Antibody Fv variants against a DUF1127 domain-containing protein

The target is a DUF1127 domain-containing protein from Rhodobacterales.

Target sequence: MAYTSDLRLAQPRAAETGLVGKLQAIKADLSQRYARYRVFRDTVNDLAILPNSVLADMGLNRSQIRSVAYEYAYGTKK

Starting Fv, numbered sequentially along each chain: VH: QLQLQESGPGLVKPSETLTLTCTVSGGSIMKANYLWVWIRQPPGKGLEWIGHILVIEITRYNPSLKSRVTVSVDTSKNQFSLKLNSVAATDTALYYCARALISDEENGMDIWGQGTLVTVSS VL: QSALTQPASVSGSPGQSITISCTGTSSDIELLEYLSWYQQHPGKAPELMIYKVSNRPSGVSDRFSGSKSGNTASLTISGLQAEDEADYYCSSLAGGVNIVFGGGTKLTVL

Here is the predicted structure of the unmutated complex.
């Protein structure tokens, strides 16, 4: 609503607002990357405790756990 | 304590789609070593497995229902859901959701919802 | 038809022991490796009583025990009580591919 009347001298505020916005975007990106990593790590750990027979029944072997967890955590369509 | 609660319509018309949701509370659905299970019981009859899902979206369905069934998970709402297409009077049943443990040390459906009755009628 | 066969009903008097059987098909030994038993009182959800053939969850009375021999699993209830009157289901979660339920057994306490 209100707009500062001294815009040219107050451009440091506009630049600070733009800088704050950029820093918030970087923080959000890092936070999302860490969240995806946590999903990956937790999924690997959860699947690792399953018996070989259970994994086989799901169509998996133990060597596929990390790739399935990676696709789940980082998949583009999910 | 982890708890499960079914929700959805109690009455569905023939040929329509039944949609039920199971809400998980007191714990996270994002455990990849659990099965999230749908089971039904027609009045006066036994238990029938419908299908289940792991949170990594691996699903299995009862072969007798497979053509009409979809089970899905919504981790943002801590819920999993059942869709049953083209319902008929024979789909009238008490519908349960359950959690199943599938490790060597712990196994079985140890947590059940209270069940919700779905009647298919004109 | 179920791959797990149970008798339709069994009965016993208070204080007796009774056994409910659950028989797999002759060629499917894996069904019994992860066999579980559920108790269901009228109007209530099933409750896990036994898992992996013979293990009892916390809170389940030691009057309930499970075993298997050959292609048959058994639930034994000792010291039968009126509140044991319920429907009992065996179920297999072997491998998590398909969950199988027996047809159920109605236990009547005379």
């Amino acid at each position: 609503m209100a707009y500062t009347s001294d815009l040219r001298l107050a451009q440091p505020r506009a630049a600070e607002t733009g800088l704050v916005g950029k820093l918030q975007a970087i923080k959000a990106d890092l936070s999302q990357r860490y969240a995806r990593y946590r999903v990956f790590r937790d999924t690997v750990n959860d699947l690792a405790i399953l018996p070989n027979s259970v994994l086989a029944d799901m169509g998996l072997n133990r060597s596929q756990i990390r790739s399935v967890a990676y696709e789940y955590a980082y998949g583009t369509k999910k | 304590q982890l708890q499960l609660q079914e929700s959805g319509p109690g009455l569905v018309k023939p040929s329509e789609t039944l949609t039920l949701t199971c809400t998980v509370s007191g714990g996270s659905i994002m455990k990849a070593n659990y099965l999230w299970v749908w089971i039904r019981q027609p009045p006066g009859k036994g238990l029938e497995w419908i299908g289940h899902i792991l949170v990594i979206e691996i699903t299995r369905y009862n072969p007798s229902l497979k053509s009409r069934v979809t089970v899905s998970v919504d981790t943002s709402k801590n819920q999993f859901s059942l869709k049953l297409n083209s319902v008929a009077a024979t789909d009238t049943a008490l519908y349960y959701c359950a959690r199943a443990l599938i490790s060597d040390e712990e196994n079985g459906m140890d947590i059940w919802g209270q069940g919700t009755l779905v009647t298919v009628s004109s | 038809q179920s791959a797990l066969t149970q008798p339709a009903s069994v009965s016993g008097s208070p204080g007796q022991s009774i056994t409910i059987s659950c028989t797999g098909t002759s060629s499917d030994i894996e069904l019994l490796e992860y066999l579980s038993w559920y108790q269901q009182h009228p109007g209530k959800a099933p409750e896990l009583m036994i898992y992996k053939v013979s293990n009892r969850p916390s809170g389940v009375s030691d009057r309930f025990s499970g075993s298997k021999s050959g292609n048959t699993a058994s639930l034994t209830i000792s010291g039968l009580q009126a509140e044991d009157e319920a429907d009992y289901y065996c179920s297999s979660l072997a491998g998590g591919v398909n969950i199988v339920f027996g047809g159920g057994t109605k236990l009547t306490v005379l």

Every structure and outcome here is a model's prediction, and none comes from an experiment.

Step 1 mutates light glycine 95 to methionine. Against the starting design, the first incumbent, its predicted binding is judged far worse. Light Gly95 makes a backbone hydrogen bond to target Asp57, whereas the variant cannot be placed reliably. A long side chain may crowd this close approach.

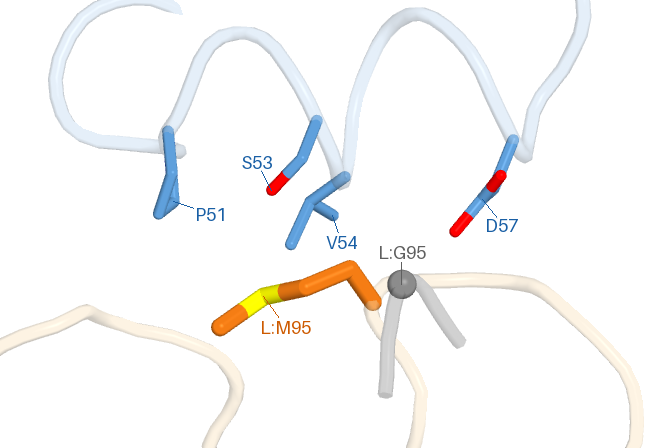
Light glycine 95 to methionine, overlaid on the earlier pose, with the old side chain gray, the new one orange, and target Pro51, Ser53, Val54 and Asp57 blue. The close-ups each come from a single predicted structure, whose polar contacts are dashed; only those that persist from model to model count as bonds in the text.

Step 2 changes heavy alanine 32 to arginine. Next to the incumbent, the variant is predicted to bind far worse. The alanine nestles against target Thr43, Asp46 and Leu47, with a backbone hydrogen bond to Asp46. Arginine yields no dependable complex, perhaps because it is hard to accommodate so near the target helix.

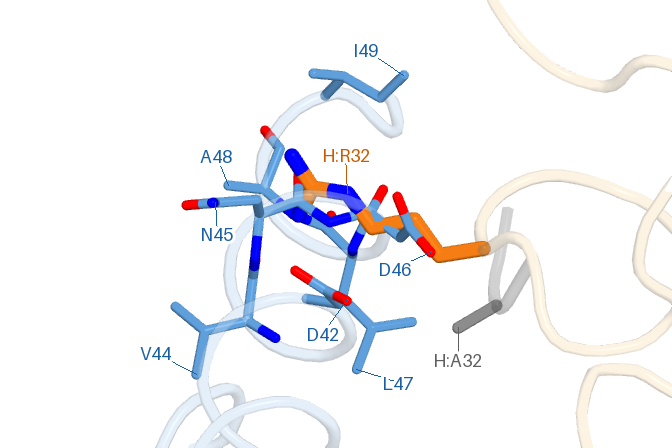
Heavy alanine 32 to arginine, overlaid on the earlier pose near target Asp42, Asp46 and Leu47.

Step 3 combines heavy serine 103 to isoleucine with light glycine 95 to valine. The variant's modelled binding falls far short of the incumbent's. The serine only grazes target Ile49 and Pro51, while the glycine bonds to target Asp57. The new binding geometry is uncertain. Step 1 casts suspicion on the valine, but the two effects cannot be separated.

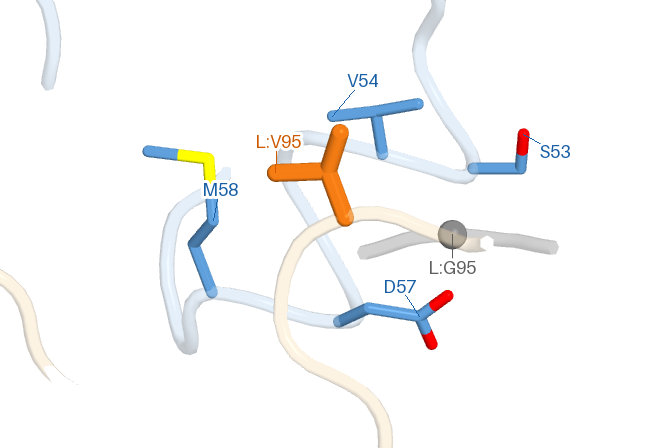
Light glycine 95 to valine, overlaid on the earlier pose near target Ser53, Val54, Asp57 and Met58.

Step 4 mutates heavy alanine 32 to lysine. With lysine present, predicted binding appears greatly diminished. The alanine's snug fit gives way to an unresolved interface. As with arginine, any attraction to target Asp46 seems insufficient to pay for the extra length.

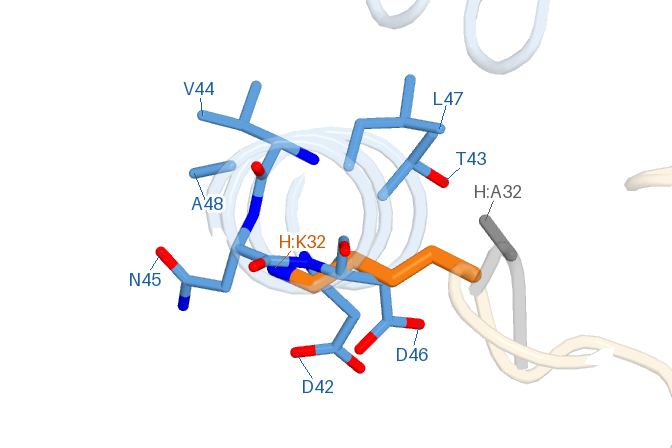
Heavy alanine 32 to lysine, overlaid on the earlier pose near target Thr43, Asp46 and Leu47.

Step 5 sets heavy asparagine 33 to tyrosine against the incumbent. Its computed binding is judged worse. The asparagine rests against target Asp46 and Leu50. A rigid ring may fit poorly there, though the variant's placement is too uncertain to show why it loses.

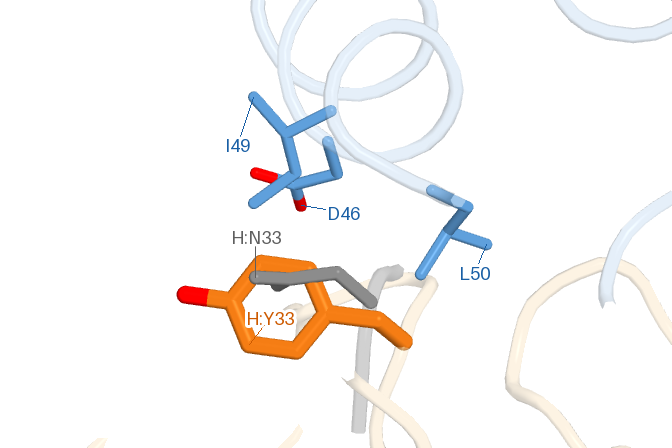
Heavy asparagine 33 to tyrosine, with target Asp46, Ile49 and Leu50.

Step 6 changes light glutamate 30 to arginine. Next to the incumbent, this variant is predicted to bind better. The glutamate, in CDR-L1, has no stable partner, whereas arginine forms a salt bridge with target Asp57. Putting a positive charge near that carboxylate plausibly outweighs the packing that light Val97 loses against it. The variant becomes the incumbent.

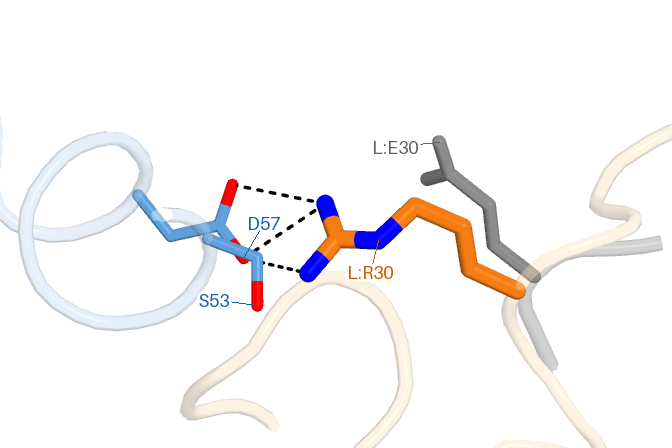
Light glutamate 30 to arginine, with target Ser53 and Asp57.

Step 7 pairs heavy asparagine 33 to proline with heavy glutamate 57 to glycine. In predicted binding, the pair underperforms the incumbent by a wide margin. The asparagine touches target Asp46, Ile49 and Leu50, and the glutamate has no lasting contact. No trustworthy complex emerges for the variant. Proline may distort CDR-H1, glycine may loosen CDR-H2, or both.

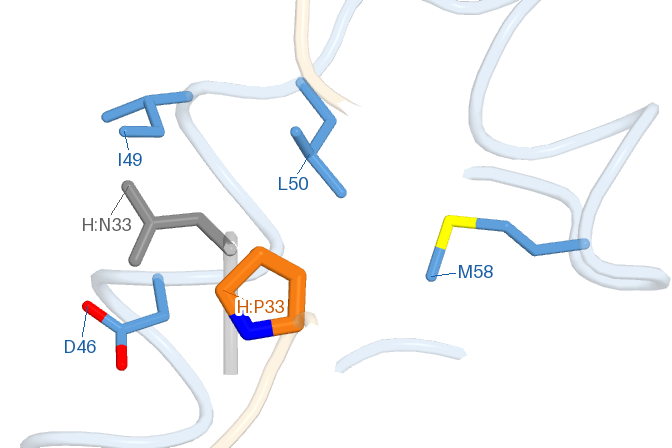
Heavy asparagine 33 to proline, with target Asp46, Ile49, Leu50 and Met58.

Step 8 mutates light valine 97 to leucine. With leucine present, modelled binding appears enhanced. Valine hardly reaches target Asp57, while leucine lies against both Asp57 and Val54, suggesting that its extra reach fills a gap beside CDR-L3. Elsewhere, heavy Lys31 meets target Asp46 and heavy Ile102 meets target Val54, although heavy Ala32 leaves target Thr43. The leucine joins light Arg30 in the incumbent.

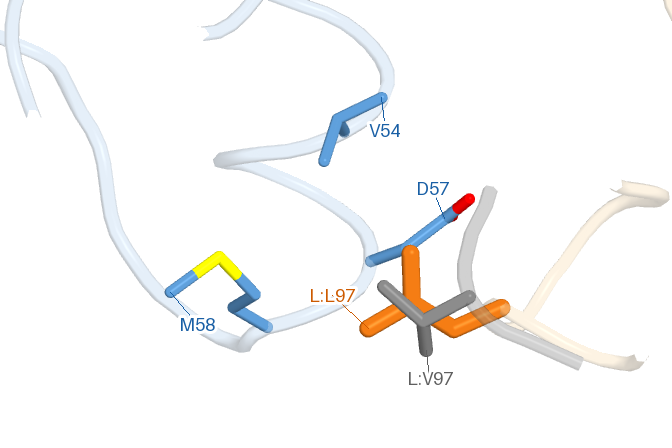
Light valine 97 to leucine, with target Val54, Asp57 and Met58.

Step 9 tests light glycine 95 to serine. Its predicted binding is judged about equal to that of the incumbent, which stays. In this background the glycine only brushes target Asp57, and serine does the same. A small side chain seems tolerable, though the larger ones were tried in a different background.

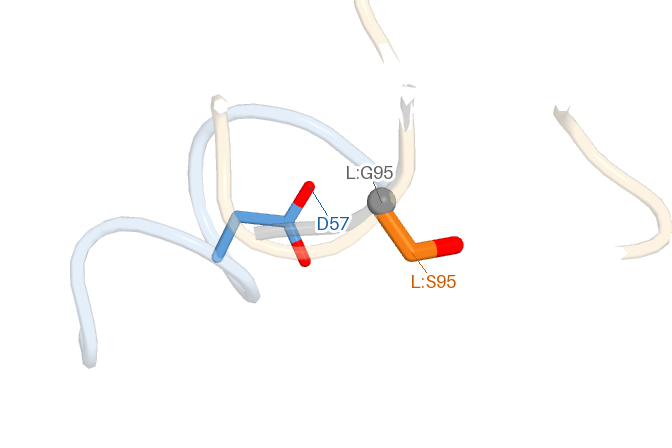
Light glycine 95 to serine, with target Asp57.

Step 10 changes heavy asparagine 33 to alanine. The variant is expected to bind about as well as the incumbent. Both residues contact target Asp46 and Leu50, so the amide appears dispensable. Heavy Ala32 regains target Thr43, light Leu97 trades target Val54 for Met58, and heavy Lys31 loses its packing and salt bridge with target Asp46. These shifts may cancel out, and the mutation is not kept.

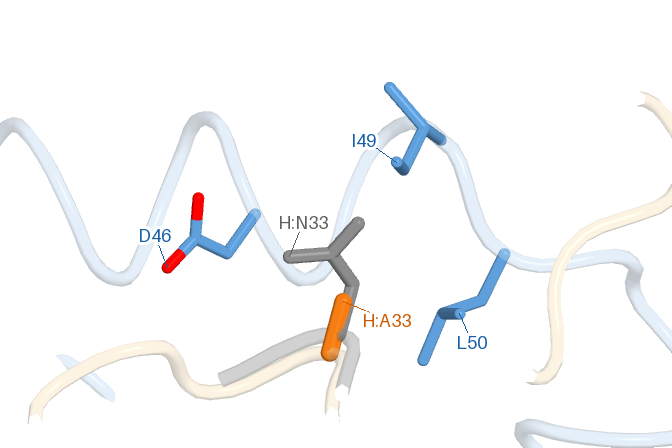
Heavy asparagine 33 to alanine, with target Asp46, Ile49 and Leu50.

Step 11 mutates heavy aspartate 104 to leucine. Its computed binding roughly parallels the incumbent's. The aspartate, in CDR-H3, skims target Ile49 and Pro51. Leucine settles against Pro51 and makes a backbone-to-backbone hydrogen bond with Ile49, while light Leu97 picks up target Met58. The contacts do not explain the lack of gain, and the incumbent stands.

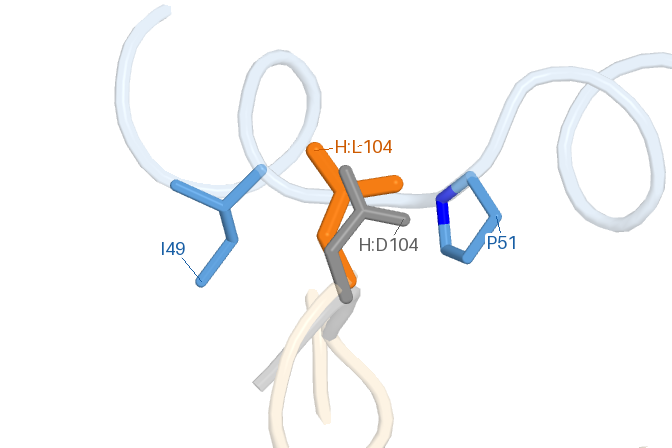
Heavy aspartate 104 to leucine, with target Ile49 and Pro51.

Step 12 repeats heavy alanine 32 to arginine on the current incumbent. In its presence, predicted binding appears diminished. Arginine keeps the backbone hydrogen bond to target Asp46, adds a salt bridge to it and a hydrogen bond to target Thr43, and packs against both. However, the alanine's contact with target Leu47 disappears, heavy Met30 leaves target Val39 and Tyr72, and heavy Asn33 leaves target Asp46. The new polar bonds seem to cost more in surrounding packing than they return.

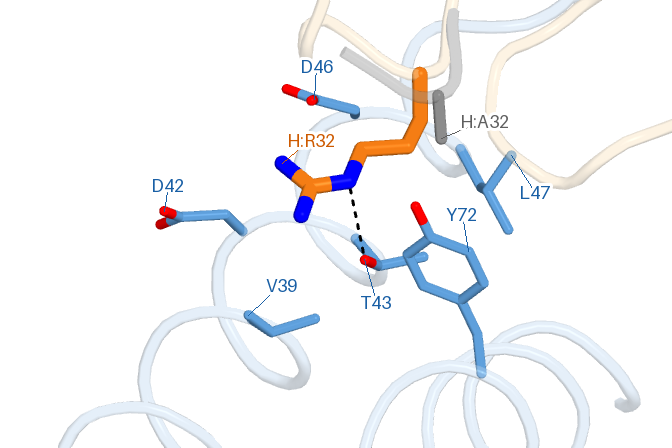
Heavy alanine 32 to arginine, with target Val39, Thr43, Asp46, Leu47 and Tyr72.

Step 13 combines heavy methionine 30 to asparagine with heavy asparagine 33 to arginine. Against the incumbent, its modelled binding is judged better. Where methionine leans on target Val39 and Tyr72, heavy Asn30 packs against Tyr72 and hydrogen bonds to it. Heavy Arg33 exchanges its predecessor's contact with target Leu50 for Ile49 and stays against Asp46, adding a salt bridge and a backbone hydrogen bond there. Heavy Lys31 gives up its own packing and bridge with that aspartate, and heavy Ile102 loses target Val54. Heavy position 33 may offer arginine a better approach than position 32 does, but neither mutation can be credited alone. Both are carried forward.

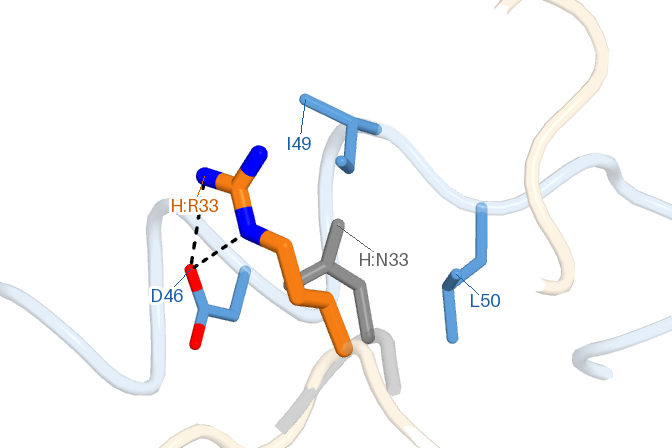
Heavy asparagine 33 to arginine, with target Asp46, Ile49 and Leu50.

Step 14 changes light tyrosine 34 to valine. Next to the incumbent, the variant is predicted to bind about equally well. The tyrosine makes only glancing contact with target Pro51 and Ser53. Valine has no consistent partner, while heavy Ile102 recovers target Val54. The ring probably contributes little, and the incumbent is unchanged.

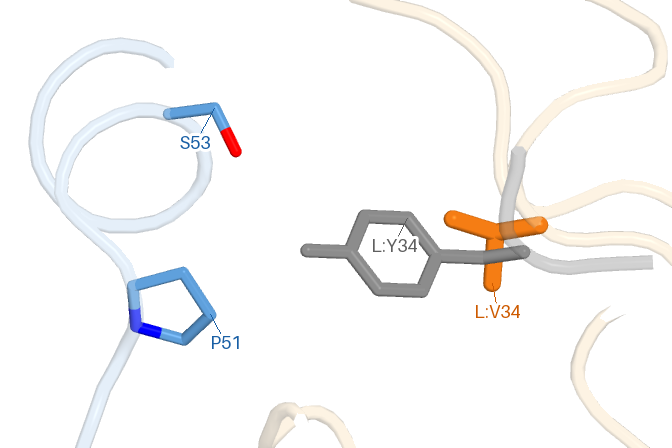
Light tyrosine 34 to valine, with target Pro51 and Ser53.

Step 15 mutates light arginine 30 to tryptophan. Its computed binding trails the incumbent's badly. The salt bridge to target Asp57 vanishes, and tryptophan finds no steady contact in its place. Light Leu97 gains packing with target Val54 and a backbone hydrogen bond to Asp57, but heavy Ile102 and Asp104 lose target Leu50 and Pro51, respectively. Together with step 6, this points to the value of positive charge at light position 30.

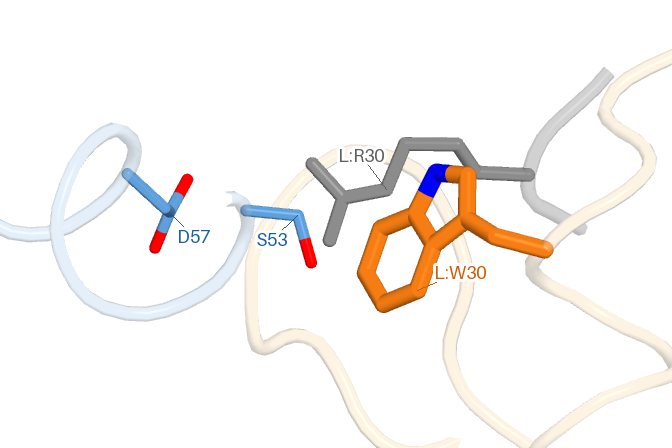
Light arginine 30 to tryptophan, with target Ser53 and Asp57.

Step 16 changes heavy isoleucine 56 to tryptophan. With this mutation, predicted binding appears sharply diminished. The isoleucine, in CDR-H2, sits against target Leu47 and Tyr72. Tryptophan keeps both and also reaches target Thr43, Met58 and Val68, while heavy Ser103 gains target Ile49. The contacts alone do not account for the loss, although the large ring may strain an already well-filled site.

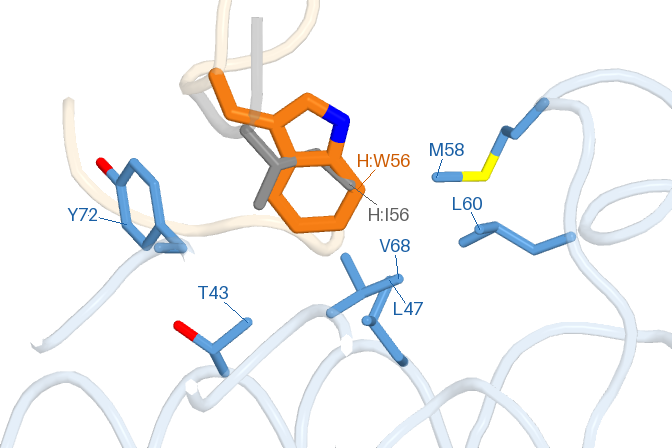
Heavy isoleucine 56 to tryptophan, with target Thr43, Leu47, Met58, Leu60, Val68 and Tyr72.

The best design overall is the incumbent from step 13, carrying light Arg30 and Leu97 with heavy Asn30 and Arg33. It is predicted to bind far better than the start, and its interface is modelled with confidence.

Final Fv: VH: QLQLQESGPGLVKPSETLTLTCTVSGGSINKARYLWVWIRQPPGKGLEWIGHILVIEITRYNPSLKSRVTVSVDTSKNQFSLKLNSVAATDTALYYCARALISDEENGMDIWGQGTLVTVSS VL: QSALTQPASVSGSPGQSITISCTGTSSDIRLLEYLSWYQQHPGKAPELMIYKVSNRPSGVSDRFSGSKSGNTASLTISGLQAEDEADYYCSSLAGGLNIVFGGGTKLTVL

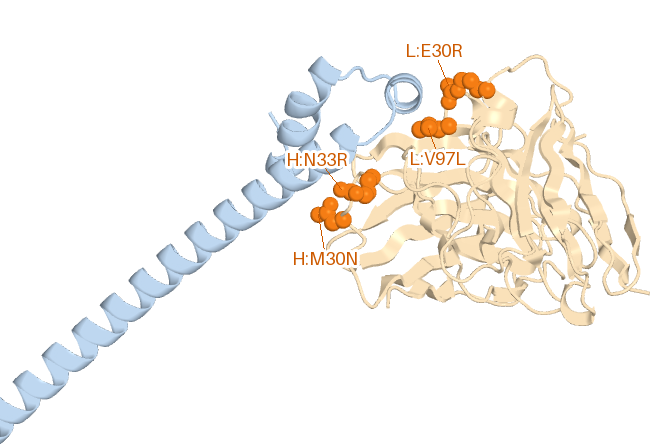
The whole final complex, with the target pale blue, the binder pale orange and the side chains that differ from the start as orange spheres.

The predictions favor a binder that meets two acidic target residues with well-placed positive charges. Light Arg30 pairs with target Asp57, which also takes hydrogen bonds involving backbone atoms from heavy Arg60 and light Gly96. Heavy Arg33 pairs with target Asp46 and polar heavy Asn30 bonds to target Tyr72, although these two are supported only as a pair.

Around these polar contacts, the models favor medium-sized hydrophobic side chains. Leucine is preferred to valine at light 97, beside target Asp57 and Met58. Heavy Leu54, Val55, Ile56 and Ile58 cover target Leu47, Met58 and Tyr72, and heavy Ile102 covers target Leu50, though among these heavy positions only 56 is varied.

Predicted binding is best served by small residues at the close approaches: alanine at heavy 32, and glycine or serine at light 95. The choices to avoid are long basic residues at heavy 32, methionine at light 95, tyrosine at heavy 33, and tryptophan at light 30 or heavy 56. Added contacts alone do not ensure better predicted binding to this target.